# Sequence changes in a minibinder against a STAS domain protein

The target was a STAS domain-containing protein from Sphingomonadales.

Target sequence: MTPGRPPEKPQNEAKMIALPPICDRSAASALYPEIAEALGPAPLVLDASKVERIGQAVLQLLVSAARTEGGIAIHQPSPPVTAALQLTRLDHVVLEGGEA

Starting binder sequence: QNLDTVEEVEEYIKQNGGKVSVEELEEYQYKFFGKNPPKPSLKLSKKEAREIKRAFVEGIIAKVLAQ

The predicted pose of the binder on its target:
């Protein structure tokens, strides 16, 4: 009766972590261990569709992750995310996955 | 109040009549966000982290002044 494995995540697909609506310093602290553990040779997909606010701590985390072997792929970056990346000139590093 | 997100920094600048310098905001953010939790597997140089913080503040000041 107690299935040890909830099957709601397609965990055998590309890894995806959802960014919370308020990506402040507290969110960065919570995301850091999840992202660090999920990073690997393939890009880690981050769902940014629900992000309403973003701060420099999460931006730094995204750049750090983008510079790893597999990097990251931002899925559906919301307007606040895109604007923040553009104003810091980090859009090419974070959205394109390139190194600068 | 934390000066972390774009909107928080934006609101602080507006409340001060747009008379906030980059250096002032960087000092304020440093007092609240001086600890950075980079794990060994995630690396960002001190220089790059500082450049991101500066660009963040500079960009928001410019955005507010354009309004």
């Amino acid at each position: 009766m107690t299935p040890g494995r909830p099957p709601e995540k397609p965990q055998n697909e590309a890894k995806m972590i959802a960014l919370p609506p308020i990506c402040d310093r507290s969110a960065a602290s919570a995301l850091y261990p999840e992202i660090a553990e999920a990073l690997g040779p393939a890009p880690l997909v981050l769902d940014a569709s629900k992000v309403e606010r973003i701060g420099q701590a999460v931006l730094q985390l995204l750049v750090s992750a983008a510079r790893t072997e597999g990097g990251i792929a931002i899925h559906q970056p919301s307007p606040p995310v895109t604007a923040a990346l553009q104003l810091t000139r980090l859009d090419h590093v974070v959205l394109e996955g390139g190194e600068a | 109040q934390n000066l972390d997100t774009v909107e928080e920094v934006e609101e602080y600048i507006k409340q001060n009549g747009g008379k906030v310098s980059v250096e002032e905001l960087e000092e304020y953010q440093y007092k609240f966000f001086g600890k950075n939790p980079p794990k060994p597997s995630l690396k960002l140089s001190k220089k790059e982290a500082r450049e991101i913080k500066r660009a963040f503040v500079e960009g928001i000041i410019a955005k507010v002044l354009a309004q």

All structures and binding effects described here were predicted by computation, and none was measured.

## Step 1: L42P

L42P was predicted to be tolerated, with no clear gain, and was not kept. The leucine, in a binder loop, had rested against target Y32, A36, S64 and A65. Proline made no lasting contact, while binder F33 picked up target Q56. Either the leucine's packing was dispensable or the new contact compensated for it.

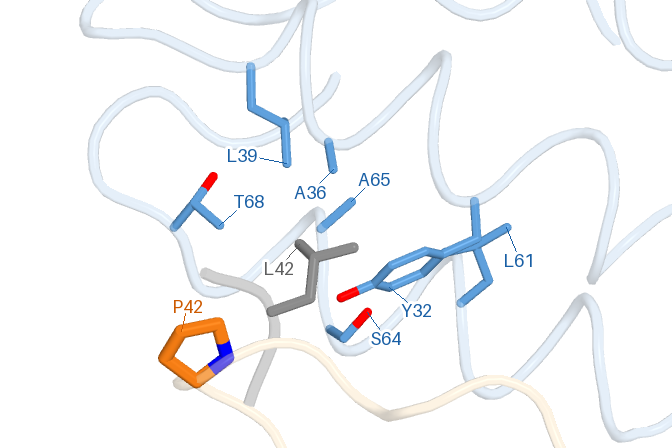
L42P near target Y32, A36, S64 and A65, with the old side chain in gray, the new one in orange and target residues in blue. The close-ups each come from a single predicted structure, whose polar contacts are dashed; only those that persist from model to model count as bonds in the text.

## Step 2: T5W

Predicted affinity fell sharply with T5W, and the change was rejected. In the loop before the binder's first helix, T5 had nestled against target D24, R53, I54 and G55. The variant could not be placed reliably on the target, which suggested that this site had too little room for an indole ring.

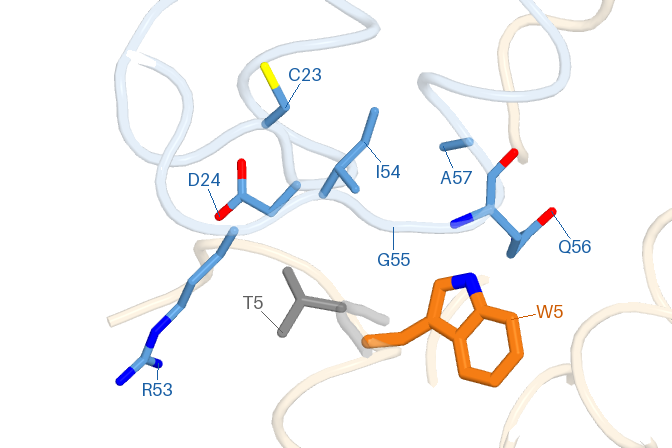
T5W laid onto the parent's pose, beside target D24, R53, I54 and G55.

## Step 3: T5D

T5D was predicted to be severely damaging, so threonine stayed. No dependable binding pose emerged. Aspartate is close to threonine in size, making bulk an unlikely cause. Although target R53 offered a positive partner, the carboxylate may have been repelled by target D24 or been costly to strip of water.

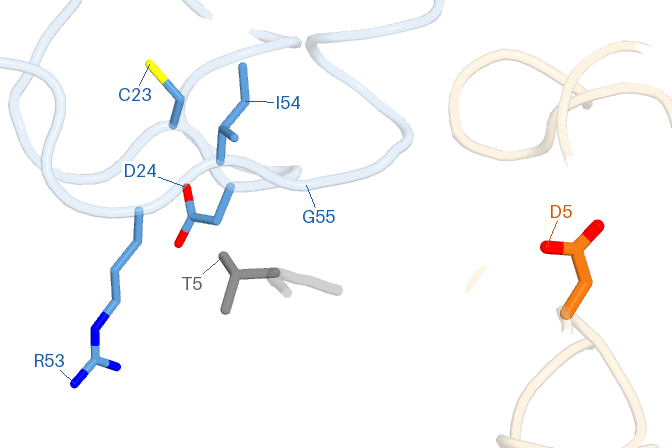
T5D superimposed on the parent's pose, with target D24, R53, I54 and G55.

## Step 4: L42I

L42I left predicted affinity about level and was not adopted. Isoleucine preserved the loop's packing against target Y32, A36 and S64, traded A65 for L39, and added a hydrogen bond from its backbone to S64. Elsewhere, binder T5 lost target G55. This largely nonpolar patch appeared to accept either aliphatic shape.

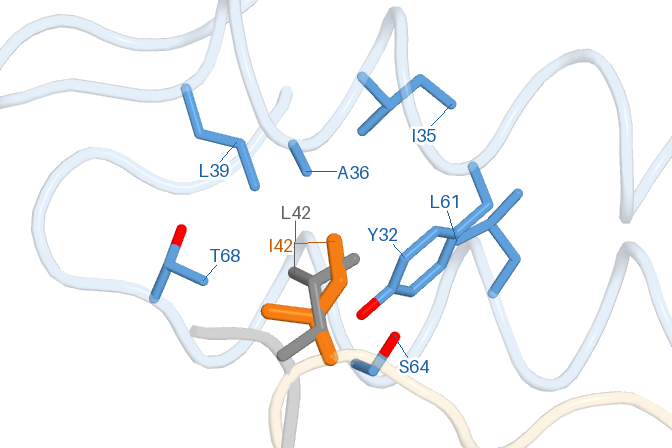
L42I among target Y32, A36, L39 and S64.

## Step 5: E48G

E48G was expected to reduce affinity and was dropped. E48, in the binder's third helix, had lain against target R67 and formed a salt bridge with it, whereas the glycine variant's placement was uncertain. Glycine removes the charge and also tends to destabilize helices, and either effect could have contributed.

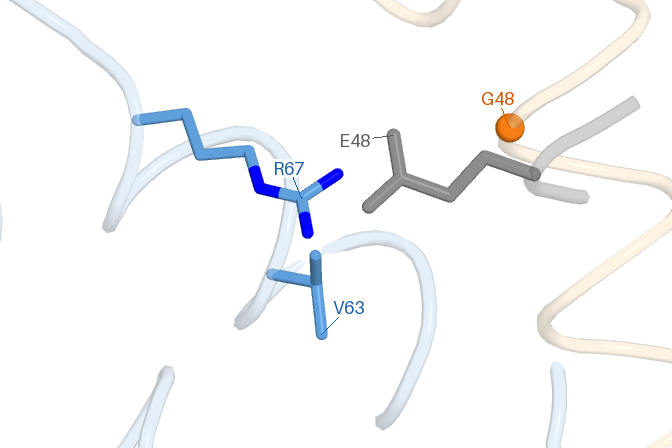
E48G opposite target V63 and R67.

## Step 6: K39L

K39L outperformed the starting design in silico and became the parent sequence. The lysine, in a binder loop, had no persistent partner, while leucine grazed target A28 and A57. Binder P40 gained packing against target Y32, and binder L42 lost target A36. The leucine's own contacts were faint, so the benefit may have come from how the loop settled once the lysine was gone.

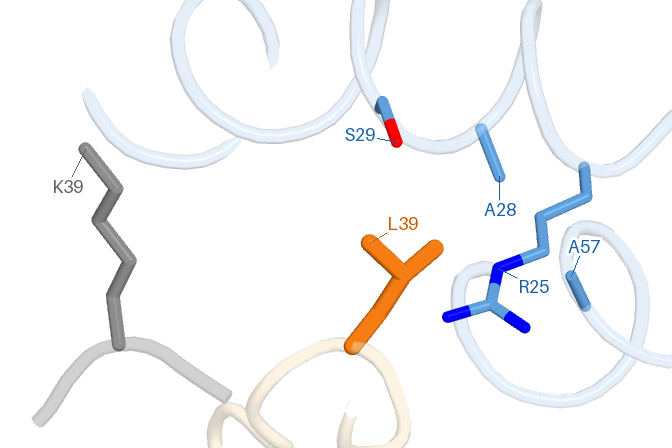
K39L with the earlier binder laid onto the new pose, near target A28 and A57.

## Step 7: L39T

L39T was predicted to be tolerated but no better, and leucine was retained. Light contact with target A28 and A57 gave way to an equally light touch on target Y32. Since a small polar residue served about as well at this loop position, the earlier gain probably owed more to removing lysine than to adding hydrophobic surface.

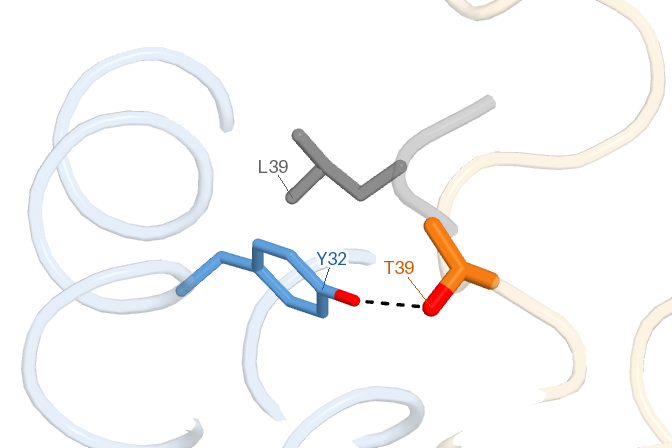
L39T with the earlier binder overlaid on the new pose, next to target Y32.

## Step 8: T5V

The T5V variant was expected to be a much weaker binder and was discarded. The loop's fit against target D24, R53, I54 and G55 was replaced by no trustworthy arrangement. Valine has nearly the shape of threonine, with a methyl in place of the hydroxyl. That implicated the hydroxyl, perhaps as a cap for the binder's first helix, though the contacts did not establish such a role.

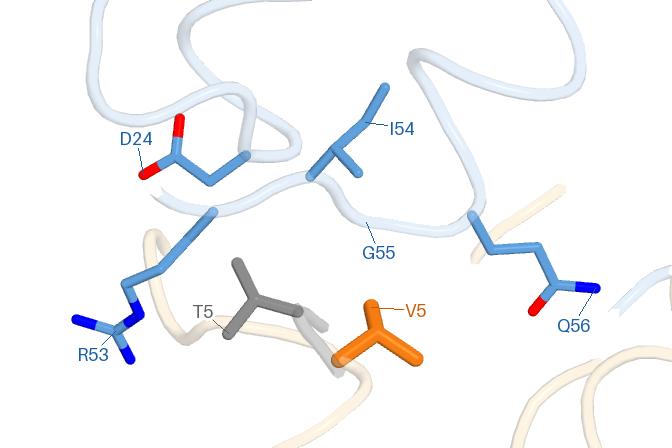
T5V beside target D24, R53, I54 and G55.

## Step 9: F33I

F33I underperformed the parent sequence by a wide margin in silico and was not carried forward. Binder F33 had leaned from its loop onto target R25, and with isoleucine the complex was poorly defined. Losing an aromatic ring beside arginine was one possible cause, and branching close to the loop's backbone was another.

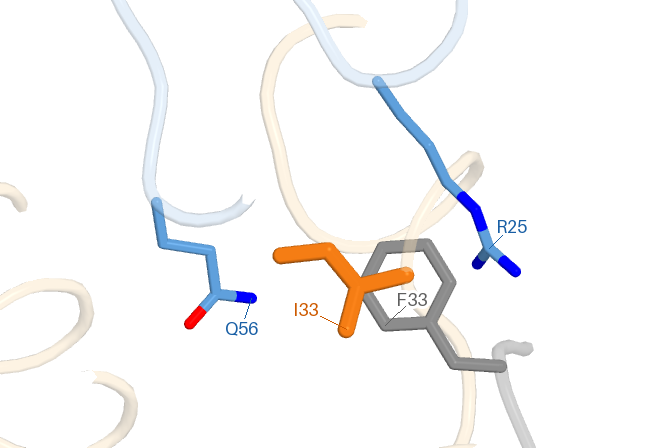
F33I laid onto the parent's pose, with target R25 and Q56.

## Step 10: P37Y

Predicted affinity hardly moved with P37Y, so the parent sequence stood. The binder's loop proline had only brushed target R25. Tyrosine packed against target A57 and Q60 and hydrogen-bonded to the backbone of A57. These additions brought no net benefit, possibly because the loop gave up the rigidity of proline.

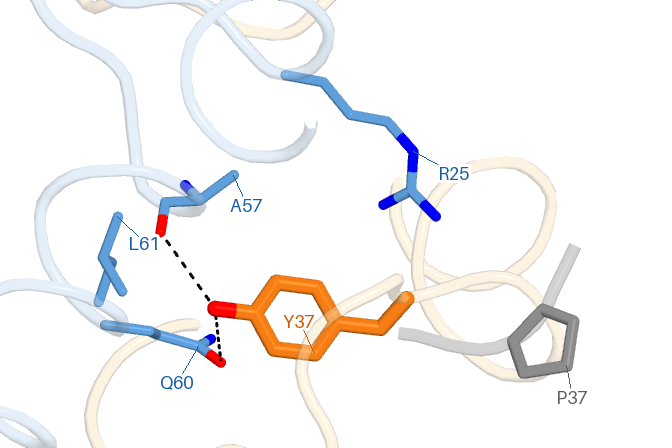
P37Y near target R25, A57 and Q60.

## Step 11: Q29G

Q29G was predicted to be neutral and was not kept. Glycine gave up a marginal contact with target Q56, and contacts further along the loop shifted. Binder F32 gained target A28 and A57, binder F33 moved from target R25 to Q60, and binder P40 left target Y32. The gains and losses seemed to cancel.

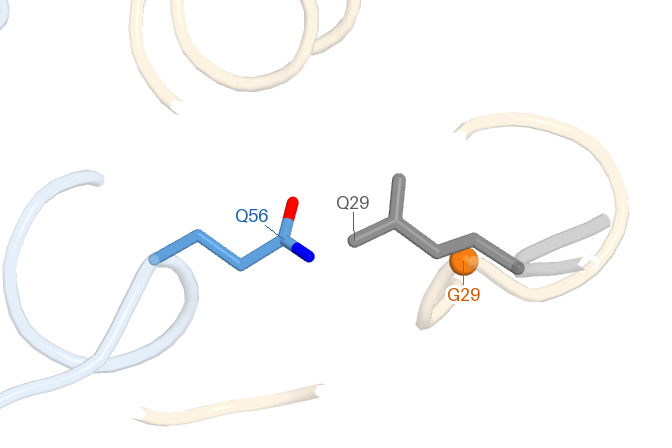
Q29G next to target Q56.

## Step 12: D4L

D4L was predicted to be damaging, and aspartate remained. In the binder's N-terminal loop, D4 had packed against target D24 and R25 and hydrogen-bonded to the backbone of R25. Leucine merely skimmed target I54, G55 and Q56. The change removed a negative charge close to target D24, but the lost hydrogen bond and packing apparently outweighed that relief.

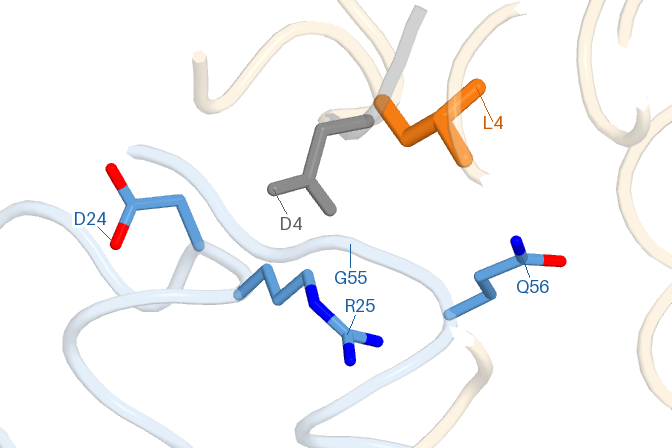
D4L with target D24, R25, G55 and Q56.

## Step 13: F33L

F33L performed on a par with the parent sequence in silico and was not adopted. Leucine lay against target R25, as phenylalanine had. An aromatic ring therefore seemed unnecessary at this loop position, and the penalty for isoleucine in step 9 more likely reflected its branching at the beta carbon.

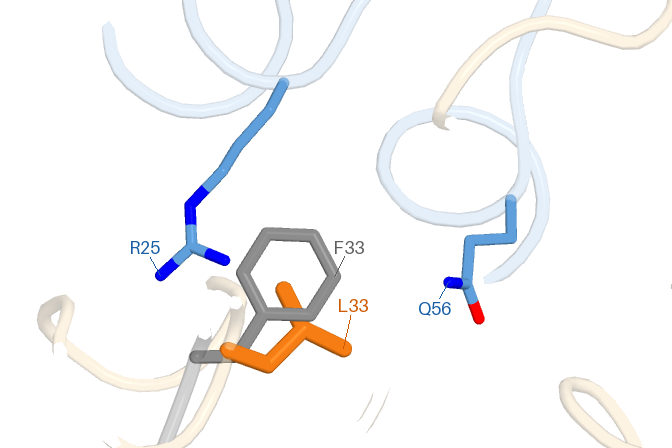
F33L beside target R25 and Q56.

## Step 14: I60F

I60F was expected to reduce affinity greatly and was rejected. I60, in the binder's third helix, had made a hydrophobic contact with target L87, but the variant found no convincing pose. Phenylalanine is also hydrophobic, so its larger, rigid ring may have crowded either the interface or the binder's own helices.

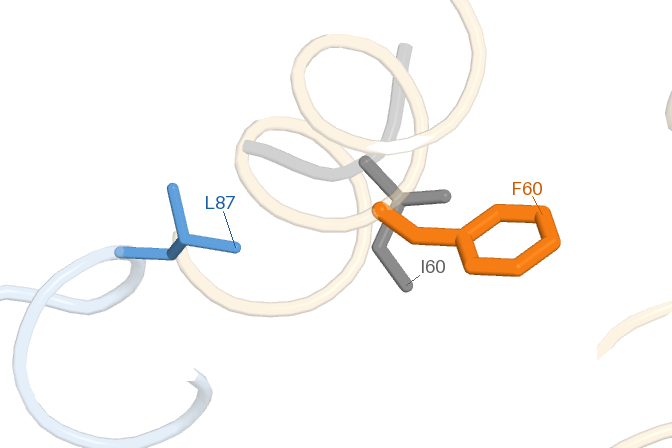
I60F facing target L87.

## Step 15: Y28R

Predicted affinity rose substantially with Y28R, and K39L/Y28R became the parent sequence. Neither tyrosine nor arginine held a stable contact with the target from this position in the binder's second helix. Elsewhere, binder N2 gained packing and a backbone hydrogen bond with target R25, and binder D4 exchanged packing on the like-charged target D24 for G55. Binder T5 lost target R53, and binder F33 lost target R25. The effect appeared indirect, perhaps through the binder's conformation or charge, and the contacts did not reveal its cause.

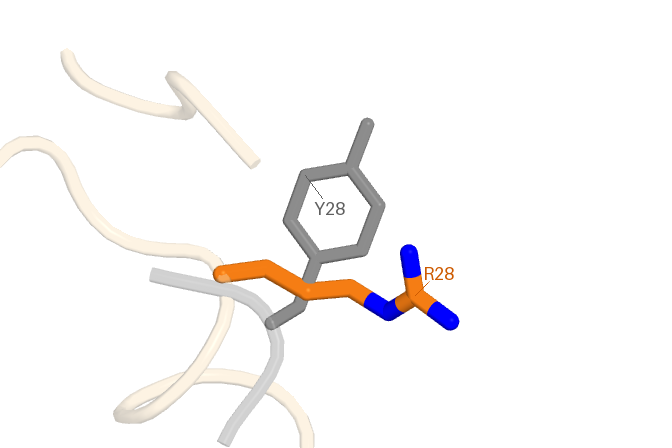
Y28R on the binder, with no target residue near enough to be drawn.

## Step 16: F32V

The F32V variant was expected to be a weaker binder and was set aside. From its loop, binder F32 had spanned target A28, Y32 and A57, whereas valine met A57 and Q60. Binder N2 also lost its hold on target R25, and binder D4 returned from target G55 to D24. The large ring may have helped maintain an arrangement that extended to the binder's N-terminus.

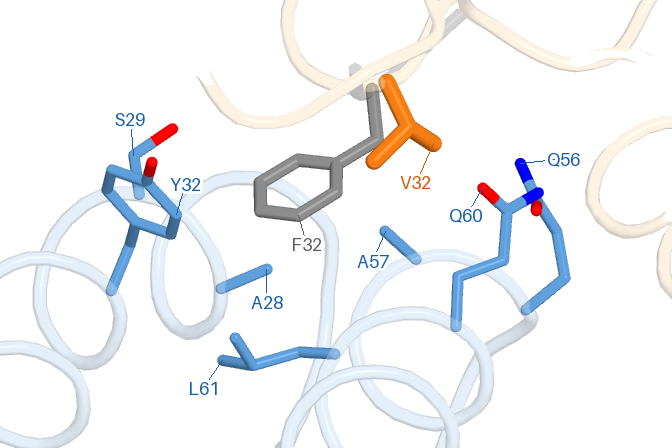
F32V among target A28, Y32, A57 and Q60.

## Step 17: T5Y

T5Y was predicted to be strongly damaging, and the parent sequence was retained. Threonine had fitted against target D24, I54 and G55, while tyrosine lay on I22, D24 and R53. Binder V6 gained target L87, but binder N2 and D4 lost their packing on target R25, and the N2 hydrogen bond disappeared. The bulky ring probably displaced the N-terminal loop, and its distant hydroxyl seemed no substitute for that of threonine.

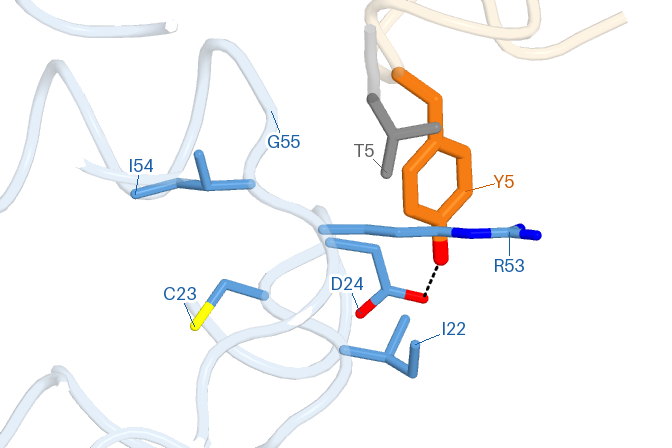
T5Y near target I22, D24, R53, I54 and G55.

## The resulting design

The best design overall was K39L/Y28R, which was predicted to bind far more strongly than the starting sequence.

Final binder sequence: QNLDTVEEVEEYIKQNGGKVSVEELEERQYKFFGKNPPLPSLKLSKKEAREIKRAFVEGIIAKVLAQ

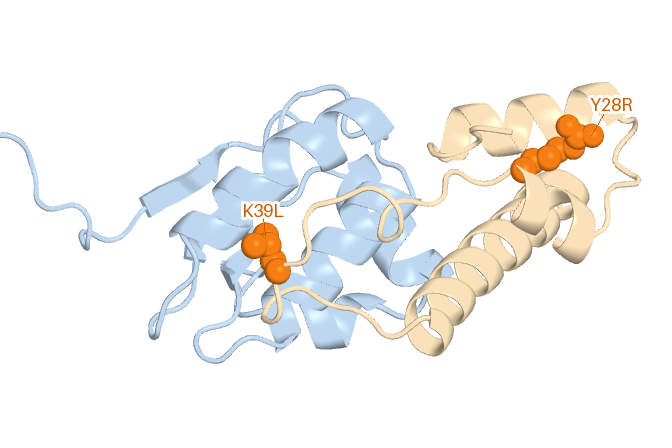
The whole final complex, with the target in pale blue, the binder in pale orange and the changed side chains R28 and L39 as orange spheres.

## What the predictions favored for this target

The predictions favored a closely fitted, polar binder N-terminus against target D24, R25 and the stretch from R53 to A57. Position 5 called for threonine, which is small, uncharged and able to hydrogen-bond. Aspartate was preferred to leucine at position 4, where it bonded to the target backbone at R25, Q56 and A57 in the final model. Nearby, binder V6 paired backbone to backbone with target I54, and binder E8 formed a salt bridge with target R25.

In the binder's long loop, which covered target Y32 and its neighbors, the favored side chains were a large aromatic at position 32 and phenylalanine or leucine at 33. Leucine or threonine suited position 39 better than lysine, while 29, 37 and 42 accepted the replacements tried. Arginine was strongly preferred to tyrosine at binder position 28, despite having no steady partner on the target.

In the third helix, the predictions favored glutamate at binder position 48, opposite target R67, and aliphatic isoleucine at 60, against target L87. Binder I52, A55 and F56 covered a surface including target L59, V63, T88 and L90, but their importance was not tested.

The changes to avoid in the binder were aromatic or acidic residues or loss of the hydroxyl at position 5, leucine at 4, beta-branched residues at 32 and 33, glycine at 48 and a bulky ring at 60.